# Designing a minibinder for adenosylmethionine decarboxylase

The target is adenosylmethionine decarboxylase from the Cyanobacteriota/Melainabacteria group.

Target sequence: MLTDLQYGFGPHLMLDLYGCPKEKLSDLNFVLDILDNLPDKIGMTKISPPHVFQYNGKGKKNWGVSGVVLISESHISIHTFPENNHAFIDIFSCKEFDTNFARDELVSLFQAGRHQEMVKNRGAEFPQNVREVTDIVHQERLEHVRV

Starting binder: GREEIERLLVEMALIMSLDPEKMDKYDAAMAAGIDNLAKGEYEVNGVKKTEEEYAEYLRELIREMKQ

The two are predicted to dock like this:
């Protein structure tokens, strides 16, 4: 019952952007502006300002920008990998939003040369289909993140 | 305060966004936390918590996530 009230009522958009200019991917203010403005464009209400910072991982080339904005019972995250010209974005929502618009907007903002997307529909009315799609997306995310 | 809980929820979201298995495991706790933050009233499993008690609960979840 808690999952029906809080979880699984809207799409989760998982978006990978490739061939993005390194300058955009390294720009903390650019990522912050996206997180600050995107929620309104998709009908979501921020509950706090965005949080954006540079991360540094293992190795000279493993760095980038990470950001999150909390929205009503959900969140949006952006992680960039400037040395790989790659960003991945997750929009987790408990209500419907236009995933095609969100994708097109982000592709344009980051000037991506190509993209891959996955949308999980997490409705209580179709739990078997949601579980199957969820498993597929989680496997692709695990392989991508670990590489 | 509210700002500390906000930062802890942001940290949880960052960890979850990088690991789909943790996304599934902690999604309900994250959603509840966001709702609690918006209301300014905190509870865990029906038990009312002070802001400081709730912040400590979130810190424990984060420690679990990082294992």
């Amino acid at each position: 019952m808690l999952t029906d009230l809080q979880y699984g009522f809207g799409p989760h958009l998982m978006l990978d952007l490739y061939g993005c200019p390194k300058e955009k991917l390294s720009d903390l203010n650019f990522v912050l502006d996206i997180l600050d403005n995107l929620p309104d464009k998709i009908g979501m209400t921020k509950i706090s300002p965005p949080h954006v910072f540079q991360y540094n991982g293992k190795g000279k080339k493993n760095w980038g920008v990470s950001g999150v904005v909390l929205i009503s019972e959900s969140h949006i995250s952006i992680h960039t990998f400037p040395e790989n010209n790659h960003a991945f974005i997750d929009i987790f929502s408990c209500k419907e939003f236009d995933t095609n618009f969100a994708r097109d907007e982000l592709v344009s903002l980051f000037q991506a040369g190509r993209h891959q997307e996955m949308v999980k529909n997490r409705g209580a009315e179709f739990p078997q289909n949601v579980r199957e799609v969820t498993d597929i997306v989680h496997q692709e995310r695990l392989e991508h993140v670990r590489v | 305060g509210r700002e500390e809980i906000e930062r802890l929820l942001v940290e949880m979201a960052l960890i979850m966004s990088l690991d789909p298995e943790k996304m599934d495991k902690y999604d309900a706790a994250m959603a509840a936390g966001i709702d609690n933050l918006a209301k300014g009233e905190y509870e865990v499993n029906g038990v009312k918590k002070t802001e400081e008690e709730y912040a400590e609960y979130l810190r424990e979840l984060i420690r679990e996530m990082k294992q």

All structures and binding changes here come from computation rather than experiment.

## Along the binder's first two helices

Round 1 puts aspartate in place of Glu6, which touches target Ser48 and hydrogen-bonds to His51, and phenylalanine in place of Ala13, which rests against target His75. With these mutations, predicted binding falls sharply, and the starting binder remains the working design. No reliable pose emerges; aspartate may fall short, or phenylalanine may crowd the interface.

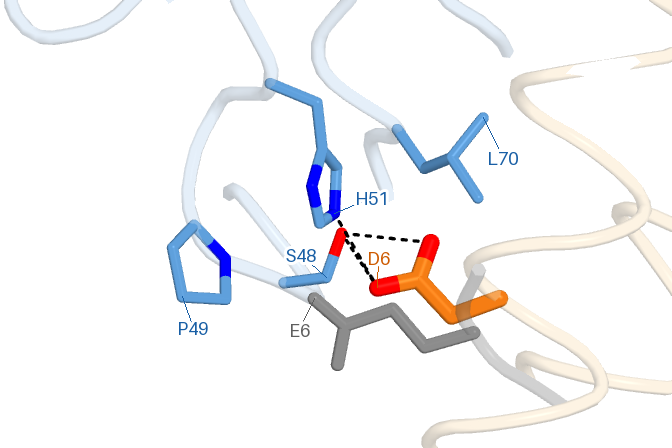
Aspartate replacing Glu6 near target Ser48 and His51, with the old side chain gray, the new orange and target residues blue. Here and below, any dashes link polar atoms that lie close in one sampled model; the discussion ignores those that don't recur across predictions.

Round 2 places tyrosine at both Ser17, which hydrogen-bonds to target His79, and Ile34, which meets target Ile47, Glu73 and Ser74. The prediction ranks this below the working design, so it is dropped. Its placement is uncertain, and either ring could be too bulky.

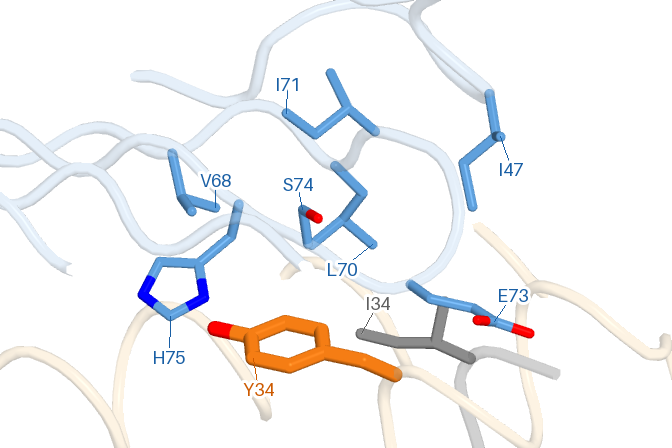
Tyrosine replacing Ile34 near target Ile47, Glu73 and Ser74.

Round 3 tries histidine in place of Ile34 and tryptophan in place of Leu37, which grazes target Ile47 and Leu70. The computed verdict is impairment, and neither is kept. Again the model cannot place the binder, perhaps because these rings lack room.

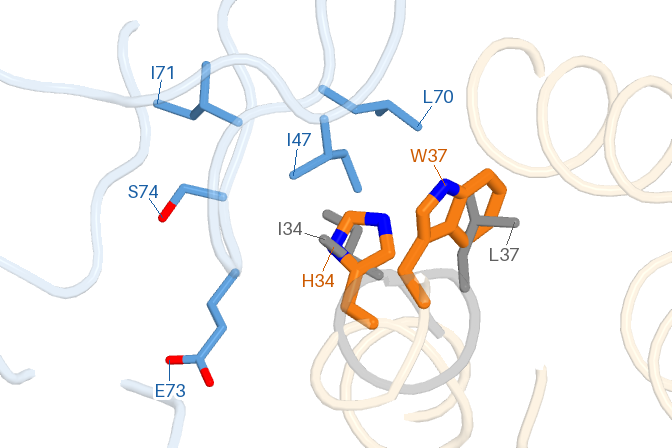
Histidine at 34 and tryptophan at 37, overlaid near target Ile47 and Leu70.

Round 4 puts phenylalanine in place of Leu14, which lies against target Phe53 and Val68, and glutamine in place of Asp24, salt-bridged to target Arg122. Predicted binding is roughly maintained, and the working design stands. Phe14 additionally reaches target Ser66, Gly67 and His79, while Gln24 finds no lasting partner. Extra packing may offset the lost charge pair.

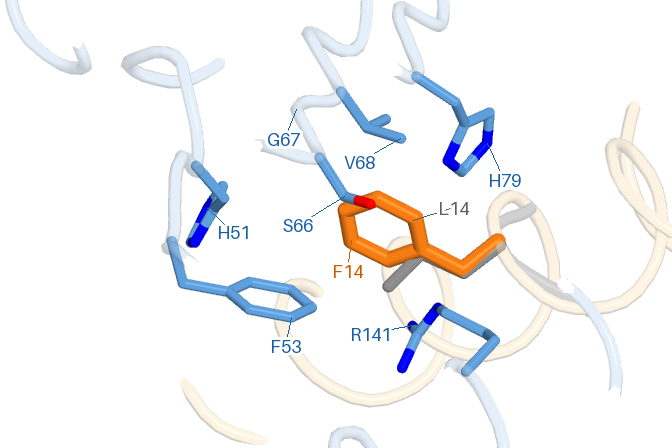
Phenylalanine replacing Leu14 near target Phe53, Val68 and His79.

Round 5 introduces serine in place of Asp27, which brushes target Arg122, and phenylalanine in place of Ile34. The pair ranks lower in the prediction and is discarded, with no dependable pose. Every ring tried at 34 has accompanied a loss, suggesting limited space, though each came with another mutation.

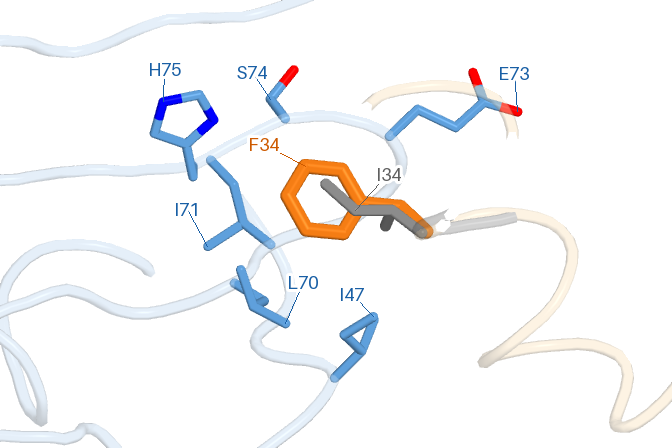
Phenylalanine at 34, overlaid near target Ile47, Glu73 and Ser74.

Round 6 puts arginine in place of Ala28, which has no stable target contact, and valine in place of Ile34. The predicted verdict is improvement, and this becomes the working design. The binder shifts: Arg28 meets target Phe9, Val34 exchanges target Glu73 for Ser72, and Leu37 settles against target Ile47. Arginine's reach, valine's smaller size, or both may help.

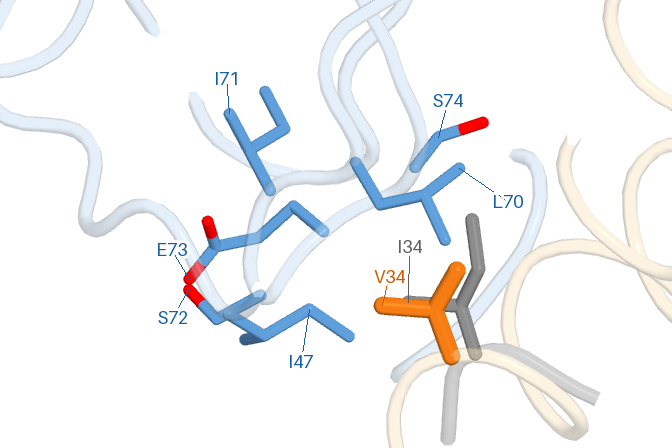
Valine replacing Ile34 near target Ile47, Ser72 and Ser74.

## Around target His51 and the neighboring surfaces

Round 7 places histidine at both Glu6, still paired with target His51 beside Ser48, and Asp19, which skims target His138. Predicted binding drops steeply, so both are rejected. There is no trustworthy pose to explain this, though removing two negative charges could matter.

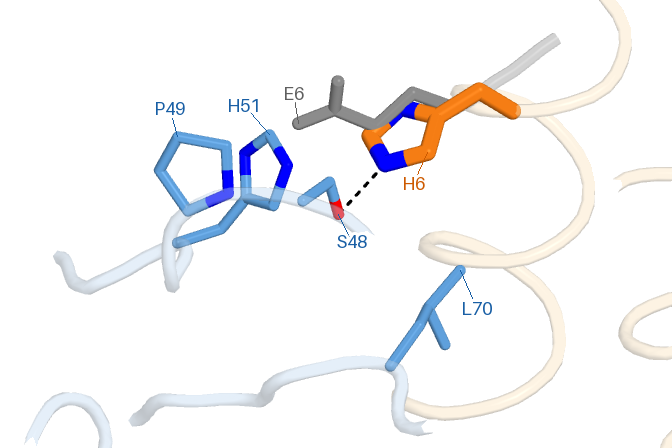
Histidine replacing Glu6 near target Ser48 and His51.

Round 8 tries threonine in place of Val10, which touches target His51 and Leu70, and leucine in place of Met23, which touches target His12 and Phe92. The prediction puts it about level with the working design, which stays. Thr10 retains only target His51, while Leu23 adds target Phe126 and Leu18 gains target His138. These gains may balance losses that include Glu6's hydrogen bond and Asp24's salt bridge.

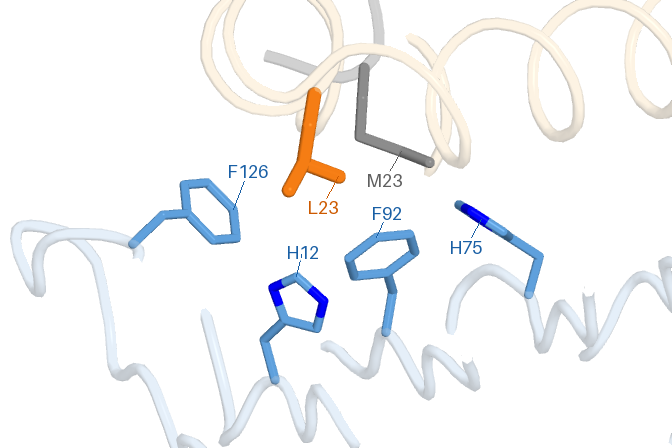
Leucine replacing Met23 near target His12, Phe92 and Phe126.

Round 9 puts leucine in place of Glu6, the partner of target Ser48 and His51, and glutamine in place of Ala32, which lacks a steady contact. The computed verdict is weaker binding, and neither advances. In a shifted pose, Leu6 touches target Ser48 and Leu70, Gln32 remains unengaged, and Asp24's salt bridge disappears. Glutamate may suit this polar spot best, although round 8 suggests its hydrogen bond is not the whole explanation.

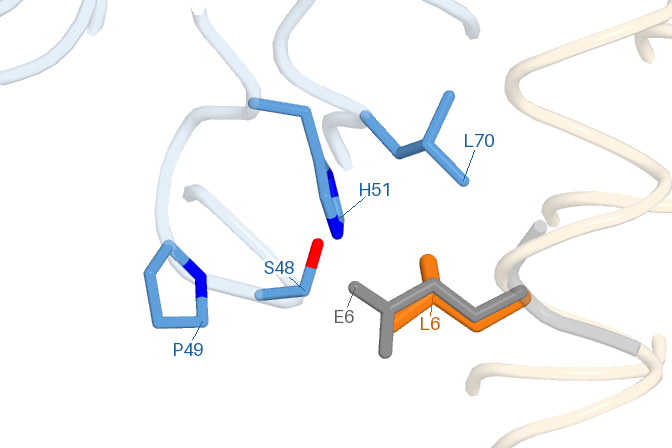
Leucine replacing Glu6 near target Ser48, His51 and Leu70.

## Helix 2 and the flanks of helix 1

Round 10 introduces leucine in place of Met30, lightly touching target Leu70 and His75, and methionine in place of Asp35, now without a regular partner. Modelled binding is reduced, and the pair is set aside. The pose moves, with Leu30 against target His75 and Met35 just reaching target Ser72. These contacts do not explain the decline.

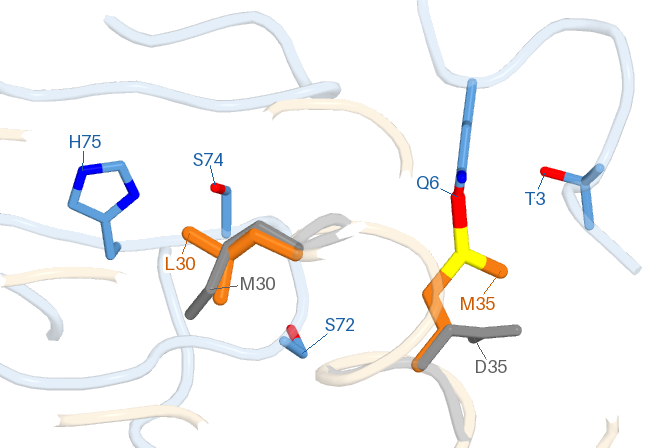
Leucine replacing Met30 and methionine replacing Asp35 near target Ser72 and His75.

Round 11 places glutamine at both Asp19, at the edge of target His138, and Pro20, which rests on target Thr134 and His138. The prediction ranks this far below the working design, which is retained. No convincing pose forms. Aspartate followed by proline often stabilizes the start of a helix, so the binder's own shape may suffer.

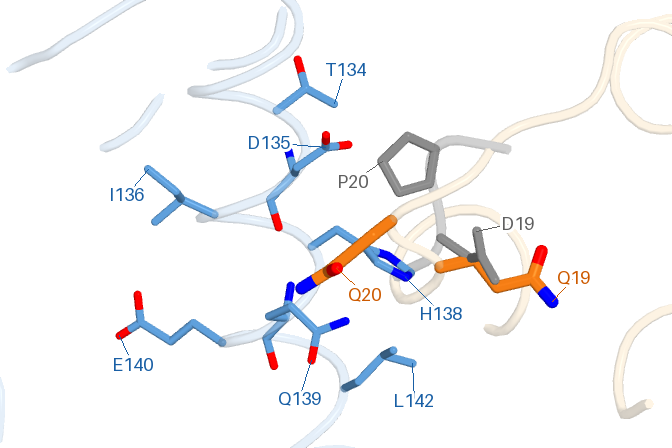
Glutamines at 19 and 20, overlaid near target Thr134 and His138.

Round 12 puts leucine in place of Arg2, which hydrogen-bonds to the backbone of target Ile47, and threonine in place of Leu37, which lies against that same residue. The predicted verdict is severe impairment, and both are dropped. The pose is unresolved, but leucine's side chain cannot donate that bond and threonine offers less hydrophobic surface, so both holds on target Ile47 may weaken.

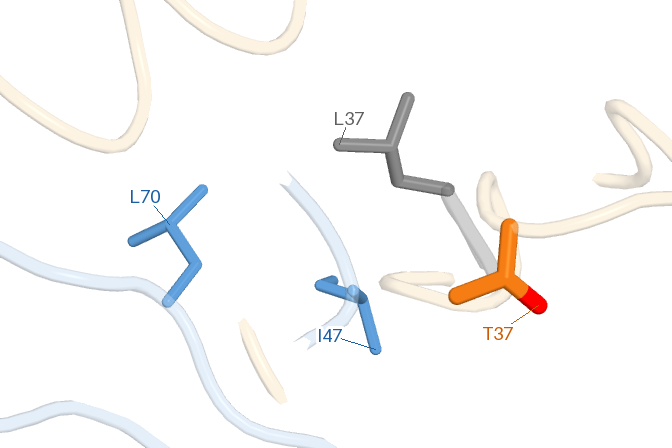
Threonine at 37, overlaid near target Ile47 and Leu70.

Round 13 tries glutamine in place of Leu9, which contacts target Leu70, and isoleucine in place of Val34, which contacts target Ile47, Ser72 and Ser74. Binding is expected to weaken, so the working design is unchanged. Gln9 only brushes target Leu70, and Ile34 leaves target Ile47 and Ser72 for Glu73. Poorer hydrophobic packing at 9 and renewed bulk at 34 are both plausible causes.

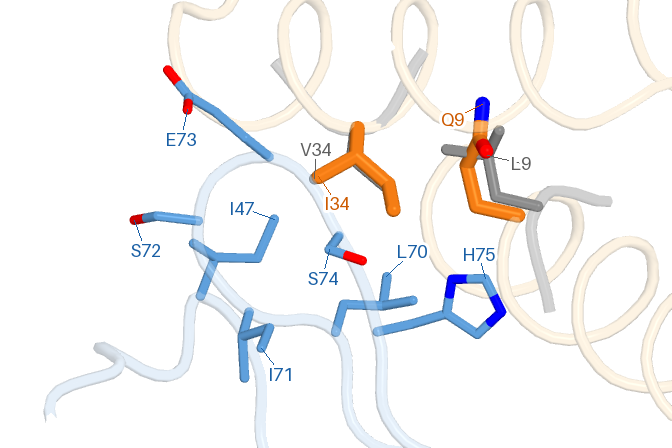
Isoleucine replacing Val34 and glutamine replacing Leu9 near target Ile47, Leu70 and Ser74.

## The target's C-terminal tail and sheet

Round 14 combines threonine in place of Val10, beside target His51 and Leu70, with arginine in place of Lys66, which makes no sustained contact. The prediction places this above the working design, and both mutations carry forward. Arg66 hydrogen-bonds to the backbone of target Leu142 and Val145 and lies against Arg146 despite their like charges.

The pose shifts, bringing Arg7, Thr10 and Glu11 against target Val147 and Ile15 against target Leu142, while Glu6's hydrogen bond and Asp24's salt bridge lapse. Since Thr10 brought no net gain alongside Leu23, Arg66 securing the tail is the likelier cause, though it is never tested alone.

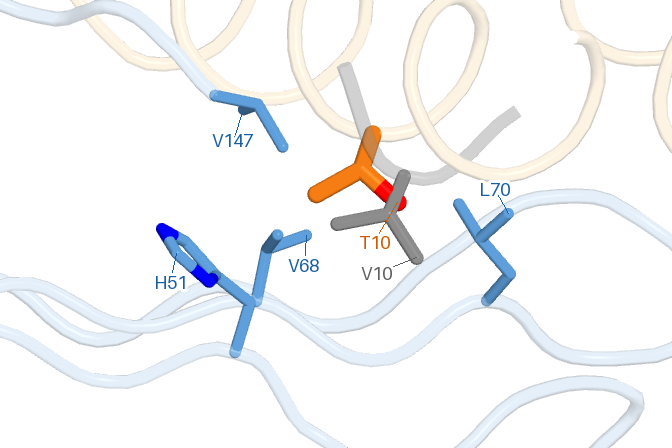
Threonine replacing Val10 near target His51 and Val147.

Round 15 puts methionine in place of Leu14, against target Phe53 and Val68, and serine in place of Asp27, whose backbone now hydrogen-bonds to target Arg122. The computed verdict is a decline, and neither is adopted. Met14 adds target Gly67 and Val145, but Leu18 loses target Val145, and Ser27 touches target Phe92 instead of Arg122. Serine also featured in round 5's loss, so a negative charge here may be useful.

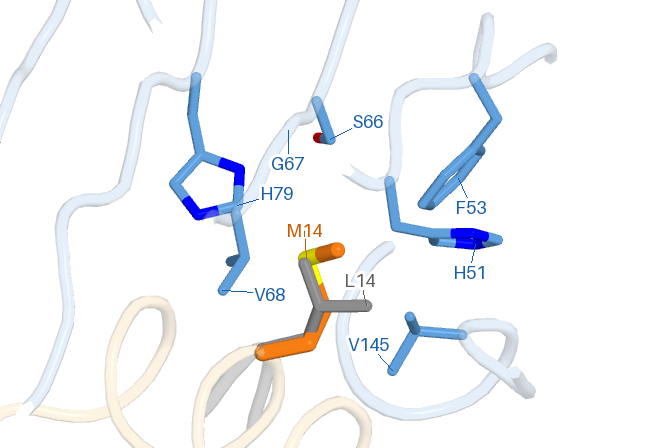
Methionine replacing Leu14 near target Phe53, Val68 and Val145.

Round 16 introduces isoleucine in place of Ala31, which grazes target Cys94, and alanine in place of Val34, which touches target Ile47 and Ser74. Predicted binding is enhanced, and both are kept. Ile31 nestles against target Phe9, Phe92 and Cys94, while Ala34 retains only target Ser74. Leu9 gains target Leu70, Ala38 gains target Ser72, and Asp24's salt bridge returns. Filling a hydrophobic patch at 31 while trimming 34 may seat the helix better.

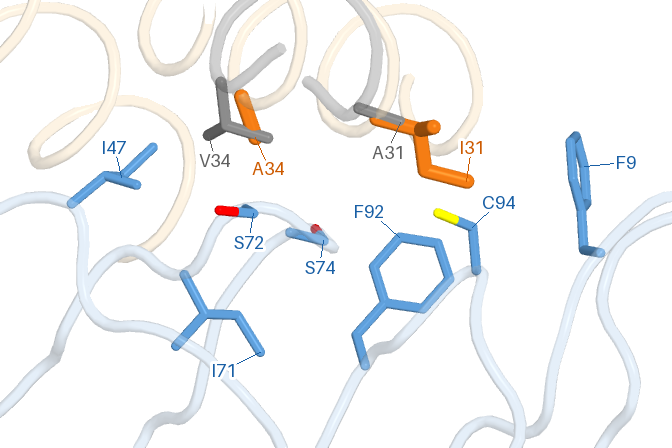
Alanine replacing Val34 and isoleucine replacing Ala31 near target Phe9, Ser74, Phe92 and Cys94.

## What the target wants

The best design carries Thr10, Arg28, Ile31, Ala34 and Arg66. It is predicted to bind far better than the starting binder, with a confidently modelled interface.

Final binder: GREEIERLLTEMALIMSLDPEKMDKYDRAMIAGADNLAKGEYEVNGVKKTEEEYAEYLRELIREMRQ

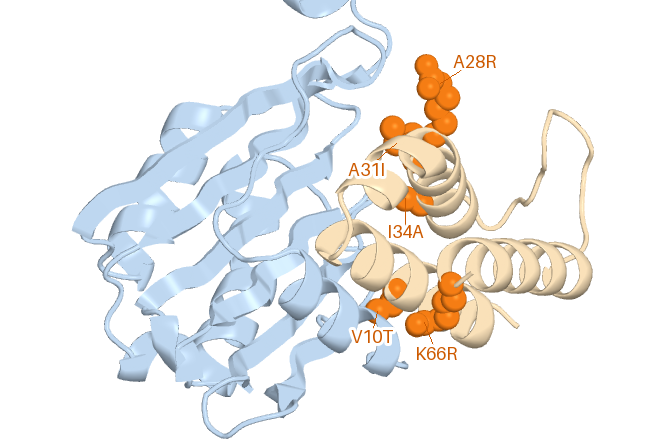
The whole final complex, with the target pale blue, the binder pale orange and mutated side chains as orange spheres.

Because mutations came in pairs, individual preferences remain inferences. The predictions favor hydrophobic side chains at binder positions 9, 14, 31 and 37, facing target Leu70, Phe53, Phe92 and Ile47 respectively, with small residues at 13 and 34. They favor arginines at 2 and 66 to bond with target backbone, and at 28 to cover target Phe9. Aspartates at 24 and 27 complement target Arg122, Ser17 bonds with target His79, and Thr10 fits between target His51 and Val147.

The predictions argue against rings at 34, polar replacements for Leu9 or Leu37, and disturbing Glu6 or the Asp19–Pro20 junction.